Our target is an RT0821/Lpp0805 family surface protein from Niveibacterium, or possibly one domain of it: MQVRRFTYMCALGLVLGAQQAAAFNIQFASEVPSAHFSEADRATHEQMLRTLLATAPDGKRMSWDNPGTRSGGAAVARRTTAQQGKRCRDVQIKTYFRALKADNTMRACQGEDGNWTLAN

Our starting binder is a nanobody of 121 residues: QVQLVESGGGLVQAGGSLRLSCAASGFTDDVWRMEWYRQAPGKEREGVAAIDKYGHGTRYADSVKGRFTISRDNAKNTVYLQMNSLKPEDTAVYYCNVAAGPDIFPTKQYWGQGTQVTVSA

Co-folded model of the target and the binder:
Amino acid sequence: MQVRRFTYMCALGLVLGAQQAAAFNIQFASEVPSAHFSEADRATHEQMLRTLLATAPDGKRMSWDNPGTRSGGAAVARRTTAQQGKRCRDVQIKTYFRALKADNTMRACQGEDGNWTLAN
Amino acid sequence: QVQLVESGGGLVQAGGSLRLSCAASGFTDDVWRMEWYRQAPGKEREGVAAIDKYGHGTRYADSVKGRFTISRDNAKNTVYLQMNSLKPEDTAVYYCNVAAGPDIFPTKQYWGQGTQVTVSA
């Protein structure tokens, strides 16, 4: 009998990098740098991620940095494949806000509207 | 327009239980994350529990682990917090937080107005 349990990557708090599957614990939004970004920095970060996912080759890094707010982000996409007719990519995202830092990896798929959502 | 409505707060004796609900309406984008926060008088707001869109990733503050359970009903866009074995230290205003957007990069956060929970000795 097959018991179907899926391990999901969460956008804000889970790193699946090295070990065998573990129970997912996610971070509170308040614990991640992006929750503290100014409106302008959030817009910059969002634009960087969408441009990266849409246009950057696997392994190509994009980043932004705002010394005035002590905020920044960087990302790289890898493992671009087709899954059920959708283009899907692994994306590693690093952020900072002052001393707060995060490094998260997730798999995202592009819908017909061009928006990126978490892979199931 | 987006609204978050918390309910289920009130006065309860220590050892008792309450169930909070937060109904989210007016969202045209996916709701990627739903969270509960609390703020006691004179203290900073703190995270209590969080759940991802799929209901599999969760997070609890150490002070509530084993006593509180977060769950969500995606058909109703509603998050719940079952609070058992309540202590006077759990007394606070409890706030719902929702992260939503056309995709997950980055999502916008929305806050409810809060519901008071008071636990008497």
């Amino acid at each position: 009998m097959q018991v179907r349990r899926f391990t999901y990557m969460c956008a804000l708090g889970l790193v699946l990098g090295a070990q065998q599957a573990a129970a997912f614990n996610i971070q509170f939004a308040s614990e991640v740098p992006s929750a503290h970004f100014s409106e302008a920095d959030r817009a910059t970060h969002e634009q960087m991620l969408r441009t990266l996912l849409a246009t950057a080759p696997d392994g190509k890094r994009m980043s932004w940095d705002n010394p005035g707010t002590r905020s920044g982000g960087a990302a790289v996409a890898r493992r671009t494949t087709a899954q059920q007719g959708k283009r899907c990519r692994d994306v590693q995202i690093k952020t900072y806000f002052r001393a707060l830092k995060a490094d998260n990896t997730m798999r995202a798929c592009q819908g017909e509207d061009g928006n990126w959502t978490l892979a199931n | 327009q987006v609204q978050l409505v918390e309910s289920g707060g009130g006065l309860v004796q220590a050892g008792g239980s309450l169930r909070l609900s937060c109904a989210a309406s007016g969202f045209t984008d996916d709701v990627w994350r739903m969270e509960w926060y609390r703020q006691a008088p004179g203290k900073e707001r703190e995270g209590v529990a969080a759940i991802d869109k799929y209901g599999h990733g969760t997070r609890y503050a150490d002070s509530v682990k084993g006593r509180f359970t977060i769950s969500r009903d995606n058909a109703k866009n509603t998050v719940y917090l079952q609070m058992n074995s309540l202590k006077p230290e759990d007394t606070a205003v409890y706030y719902c937080n929702v992260a939503a957007g056309p995709d997950i990069f980055p999502t916008k956060q929305y806050w409810g107005q809060g519901t008071q929970v008071t636990v008497s000795a």

Residues are numbered sequentially along each chain, with no antibody scheme. Every structure and outcome here is a model's prediction, untested by experiment.

Let's look at the site. The target offers a loop, Ile26 to Phe28, running into a helix at Ala29. The binder's Arg33, Glu35 and Tyr37 hydrogen-bond to the backbone along this stretch, its Ala50 rests on Phe28, and its Arg59 forms a salt bridge with Glu31.

The binder's CDR3 covers a second area. Ile104 lies against the target's strand residues Met106 and Leu118, while Phe105, Pro106 and Gln109 meet target helices. We compare each step with the working design, the best one so far.

## Step 1: Positions 47 and 104

If Gly47 to Arg and Ile104 to Asp are applied to the binder, predicted binding drops sharply. The model cannot place this variant reliably, so we reason from the old contacts. Gly47, in the framework, just grazes the target's Phe28, and arginine may be too large there. Aspartate puts a charge where Ile104 met the greasy Met106 and Leu118. Either could be responsible, and we keep neither.

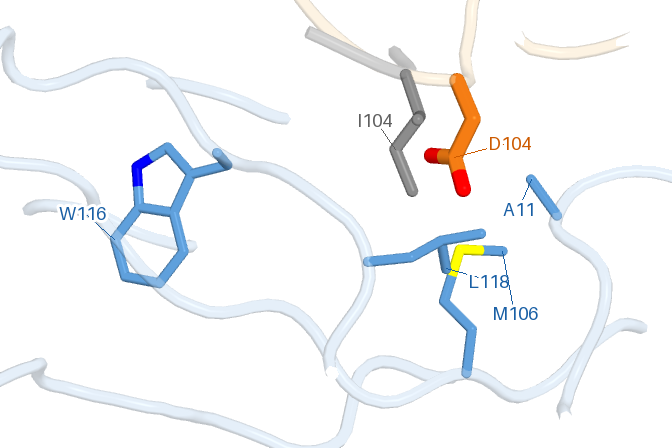
Ile104 to Asp, laid onto the earlier pose near the target's Met106, Trp116 and Leu118, with the old side chain gray, the new one orange and target residues blue. Only one of the repeated predictions is pictured each time, with dashes for its possible hydrogen bonds; the text goes by what most predictions agree on, which may be fewer bonds.

## Step 2: Positions 47 and 52

Gly47 to Lys with Asp52 to Tyr is predicted to impair binding severely. Again we get no trustworthy pose. Asp52, in CDR2, only brushed the target's Ile26, so both substitutions add bulk beside the target loop. Crowding is a plausible cause, and the starting design stays.

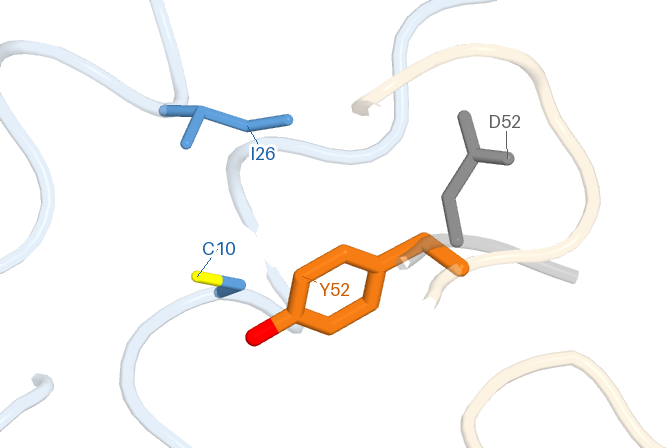
Asp52 to Tyr, with the target's Cys10 and Ile26.

## Step 3: Positions 47 and 50

If Gly47 to Val and Ala50 to Phe are made, the binder is expected to bind much worse. No convincing complex emerges. Both new side chains are hydrophobic, which should suit the target's Phe28, but Ala50 already touched that ring. A phenylalanine may fill the space the ring needs. We discard the pair.

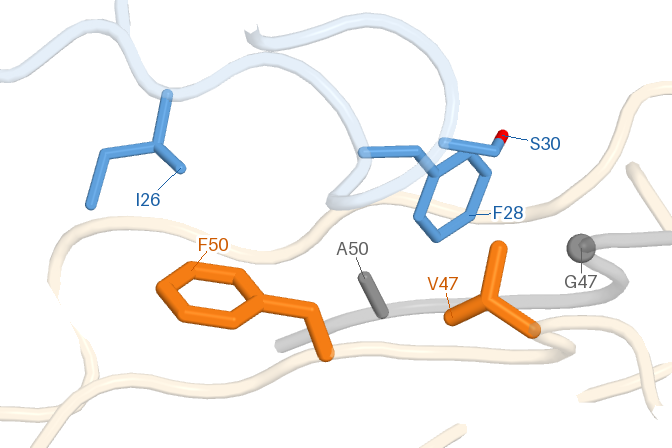
Ala50 to Phe and Gly47 to Val, with the target's Ile26, Phe28 and Ser30.

## Step 4: Positions 52 and 53

Next come Asp52 to Asn and Lys53 to Ser in CDR2, and predicted affinity worsens. Asparagine skims the target's Ile26 just as aspartate did, and neither residue at binder position 53 holds a steady contact. The contacts don't explain this loss, and we drop both substitutions.

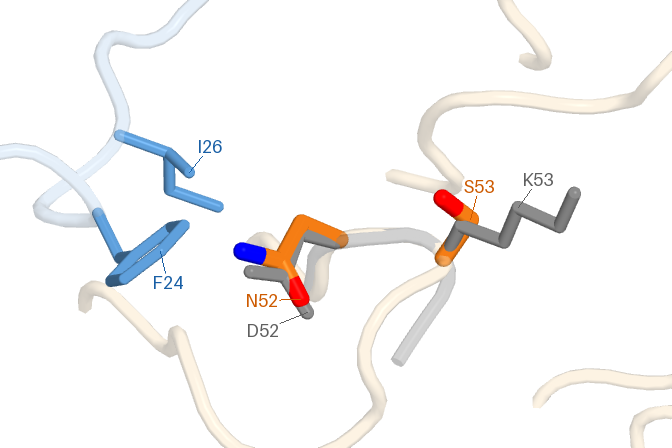
Asp52 to Asn and Lys53 to Ser near the target's Phe24 and Ile26, with the old binder laid onto the new pose.

## Step 5: Positions 103 and 105

The variant with Asp103 to Glu and Phe105 to Val is predicted to be about as able to bind as before. Asp103 hardly reached the target's Thr117, whereas the longer glutamate lies against Leu118. Position 105 trades the target's Leu49 for Glu46, and the binder's His56 picks up the target's Arg4. Gains and losses may cancel, and the working design stands.

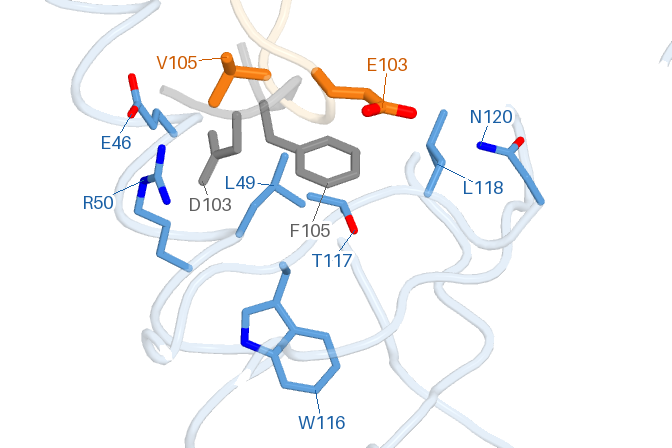
Phe105 to Val and Asp103 to Glu, with target residues including Glu46, Leu49, Thr117 and Leu118.

## Step 6: Positions 48 and 54

We change the binder by Val48 to Phe and Tyr54 to Gln, and what follows is a predicted impairment. Framework position 48 remains at the fringe of the target's Phe28, and CDR2 position 54 has no lasting contact either way. But the binder's Arg33 loses both its packing on the target's Ile26 and its hydrogen bond to the Gln27 backbone. The damage may therefore be indirect, and we leave both behind.

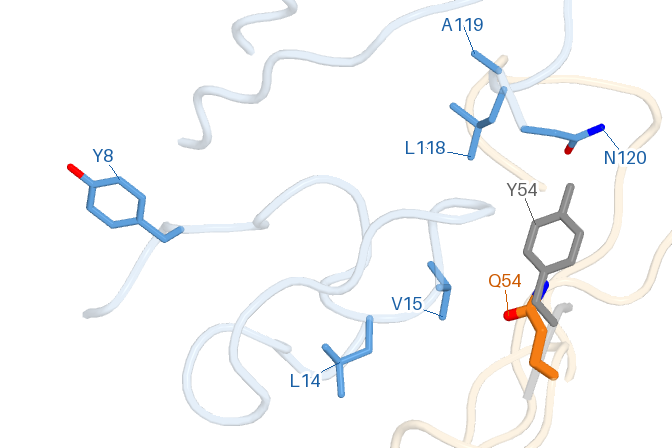
Tyr54 to Gln, with target residues including Tyr8, Leu14, Val15 and Leu118.

## Step 7: Positions 104 and 106

If we apply Ile104 to Tyr and Pro106 to Val, computed binding stays roughly flat. Tyrosine keeps the contacts with the target's Met106 and Leu118. Proline lay against the target's Arg42, His45 and Glu46, while valine holds only Glu46, and the pose shifts. Position 104 seems to tolerate a ring, but we carry neither substitution forward.

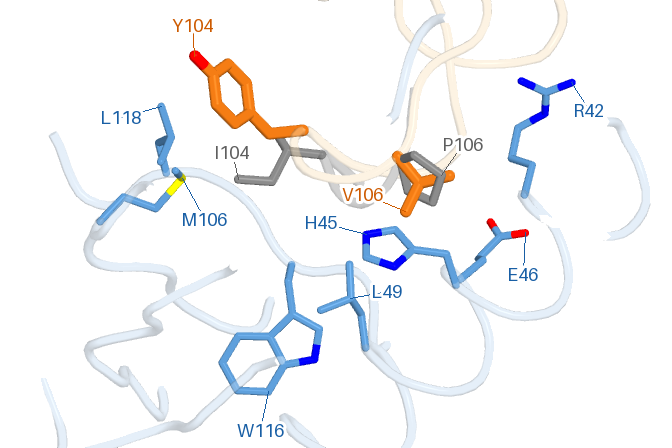
Ile104 to Tyr and Pro106 to Val, with target residues including Arg42, His45, Glu46, Met106 and Leu118.

## Step 8: Positions 47 and 104

Gly47 to Pro with Ile104 to Leu is predicted to improve binding. Proline sits against the target's Phe28, which glycine only grazed, and its compact, nonpolar ring is a natural partner for an aromatic face. Leucine keeps the target's Met106 and exchanges Leu118 for Ala108 and Trp116. We can't divide the credit, and both enter the working design.

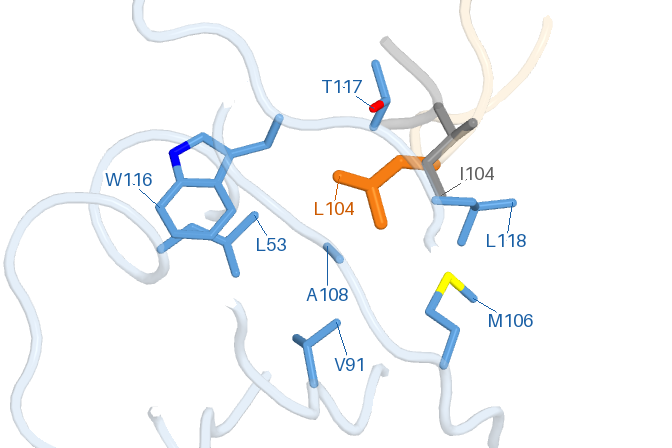
Ile104 to Leu, with target residues including Met106, Ala108, Trp116 and Leu118.

## Step 9: Positions 47 and 104

If Pro47 to Thr and Leu104 to Arg are made, the binder is predicted to bind far worse. The model finds no dependable arrangement. Threonine brings a hydroxyl to where proline met the target's Phe28, and arginine brings a charge to Met106, Ala108 and Trp116. Both hydrophobic contacts may suffer, so we retain Pro47 and Leu104.

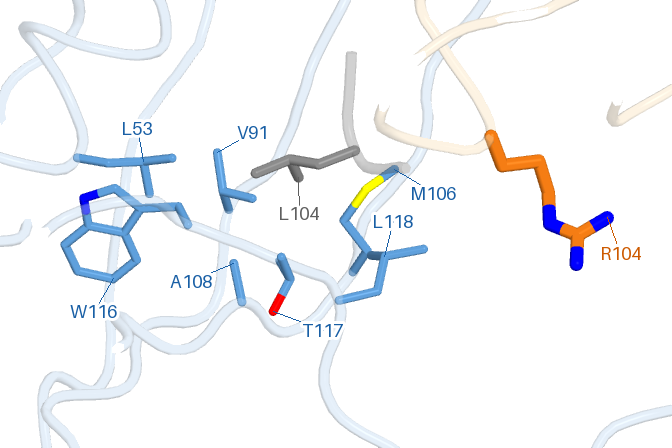
Leu104 to Arg, laid onto the earlier pose near the target's Met106, Ala108 and Trp116.

## Step 10: Positions 52 and 103

Now we have Asp52 to Ile and Asp103 to Gly, and modelled affinity declines. Isoleucine does make fuller contact with the target's Ile26. However, Asp103 in the working design lies against Thr117 and Leu118 and hydrogen-bonds to the Leu118 backbone, while glycine scarcely reaches Leu118. The binder's Arg33 also lets go of Ile26, and its Gln109 of Ala35. These losses seem to outweigh the gain, and both aspartates stay.

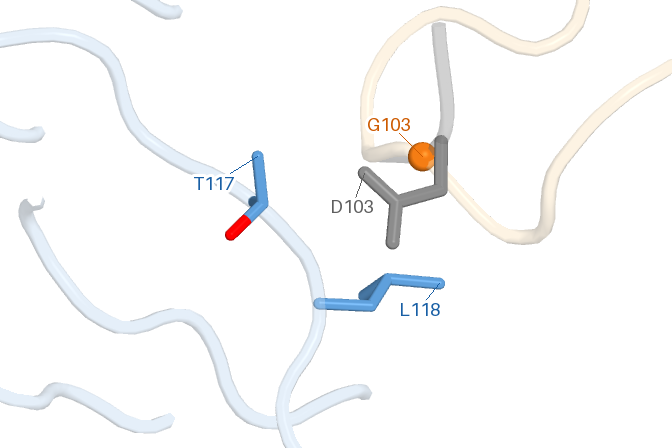
Asp103 to Gly, with the target's Thr117 and Leu118.

## Step 11: Positions 49 and 104

The variant with Ala49 to Trp and Leu104 to Ile is expected to be far less able to bind. It has no credible pose. Isoleucine at 104 was compatible with a pose in the starting design, so suspicion falls on the tryptophan. Framework Ala49 had little contact with the target's Phe28, and so large a replacement may distort the binder itself. We keep neither.

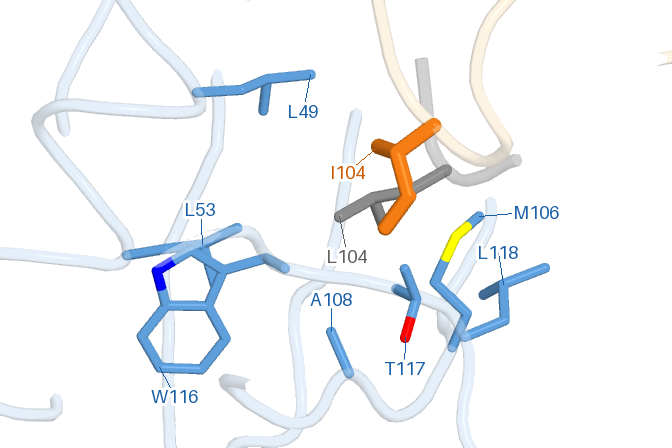
Leu104 to Ile, laid onto the earlier pose near the target's Met106, Ala108 and Trp116.

## Step 12: Positions 104 and 109

The binder is changed by Leu104 to Ile and Gln109 to Ser, and the expected result is weaker binding. Isoleucine keeps the target's Met106 but swaps Ala108 and Trp116 for Thr117 and Leu118. Serine, being shorter, loses glutamine's contact with the target's Ala35. Either could cost us, and we drop both. Still, a pose survives with Ile104, which supports our suspicion of Trp49.

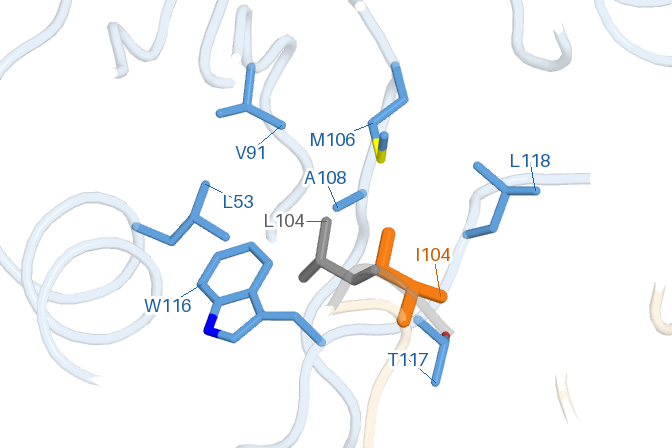
Leu104 to Ile, with target residues including Met106, Trp116, Thr117 and Leu118.

## Step 13: Positions 48 and 104

If Val48 to Leu and Leu104 to Phe are applied, predicted binding goes up. Position 48 still makes only glancing contact with the target's Phe28. Phenylalanine gives up Trp116, keeps Met106 and Ala108, and adds the target's Leu53, Val91, Ile93, Thr117 and Leu118. It appears to fill a hydrophobic pocket between helix and strands. That is the likelier source of the gain, though Leu48 may contribute, and both join the working design.

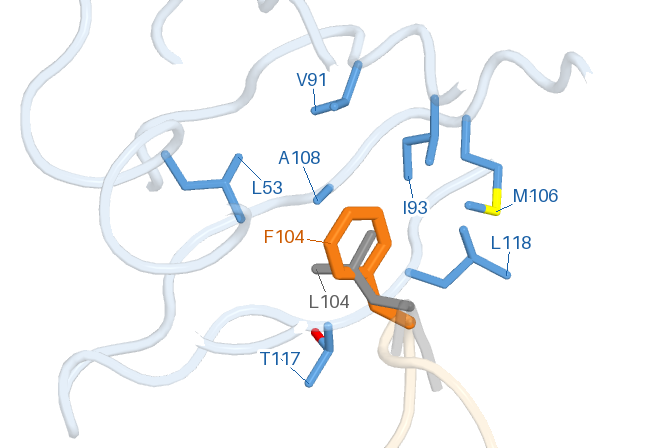
Leu104 to Phe, with target residues including Leu53, Val91, Ile93, Met106 and Leu118.

## Step 14: Positions 47 and 104

Pro47 to Arg with Phe104 to Asp is predicted to weaken binding drastically. As with the same residues in step 1, the model settles on no reliable pose. We have removed the nonpolar partners of both the target's Phe28 and its pocket, and burying charges in their place would be costly. Pro47 and Phe104 remain.

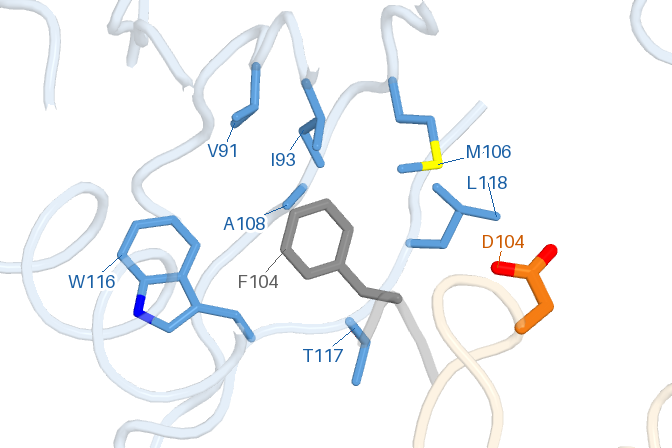
Phe104 to Asp, laid onto the earlier pose near the target's Val91, Ile93, Met106 and Leu118.

## Step 15: Positions 49 and 51

If Ala49 to Asp and Ile51 to Leu are made, the binder is expected to bind much worse. The complex cannot be modelled with confidence. The old residues only skimmed the target's Phe28 and Ile26, respectively, so lost contacts explain little. An aspartate may disturb the binder's core beneath CDR2, though we can't clear the leucine. Neither is kept.

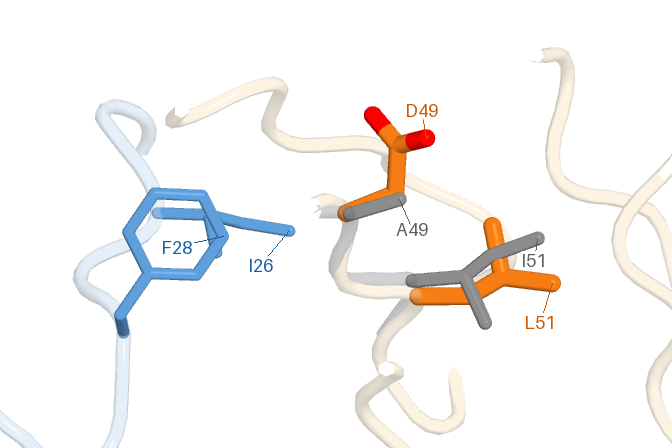
Ala49 to Asp and Ile51 to Leu, laid onto the earlier pose near the target's Ile26 and Phe28.

## What this target wants

The best design overall comes from step 13 and carries Gly47 to Pro, Val48 to Leu and Ile104 to Phe: QVQLVESGGGLVQAGGSLRLSCAASGFTDDVWRMEWYRQAPGKEREPLAAIDKYGHGTRYADSVKGRFTISRDNAKNTVYLQMNSLKPEDTAVYYCNVAAGPDFFPTKQYWGQGTQVTVSA

It is predicted to bind far better than the starting design, although the modelled interface is only moderately confident.

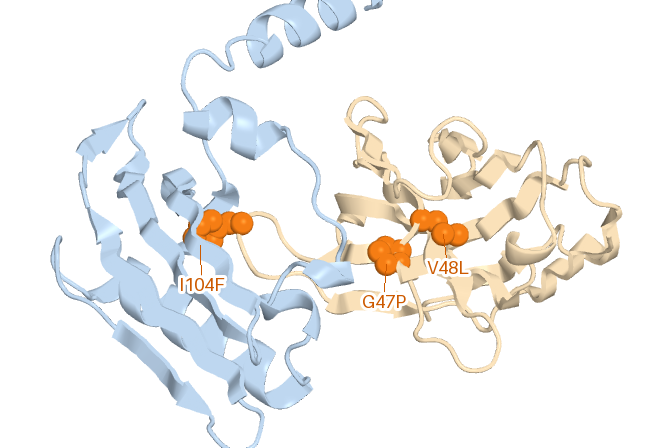
The whole final complex, with the target pale blue, the binder pale orange and the side chains that differ from the start as orange spheres.

Every substitution came paired with another, so our lessons about single positions are inferences. Around the target's Phe28, the predictions favor compact, nonpolar binder residues: proline at 47 and alanine at 50. They retain the binder's Arg33, Glu35 and Tyr37 to hydrogen-bond with the target backbone from Gln27 to Ser30, and Arg59 to pair with Glu31.

In the pocket lined by the target's Leu53, Val91, Ile93, Met106 and Leu118, they favor a large hydrophobic side chain at binder position 104, with phenylalanine in the best design. Beside it, Asp103 supplies a hydrogen bond to the target backbone, while Phe105, Pro106 and Gln109 cover the helices.

The predictions argue against a charge at binder position 47 or 104, bulk at 50, and a large or charged residue at 49. They also suggest caution at 51 to 54, where every variant is computed to bind worse, even though these binder positions make little direct contact.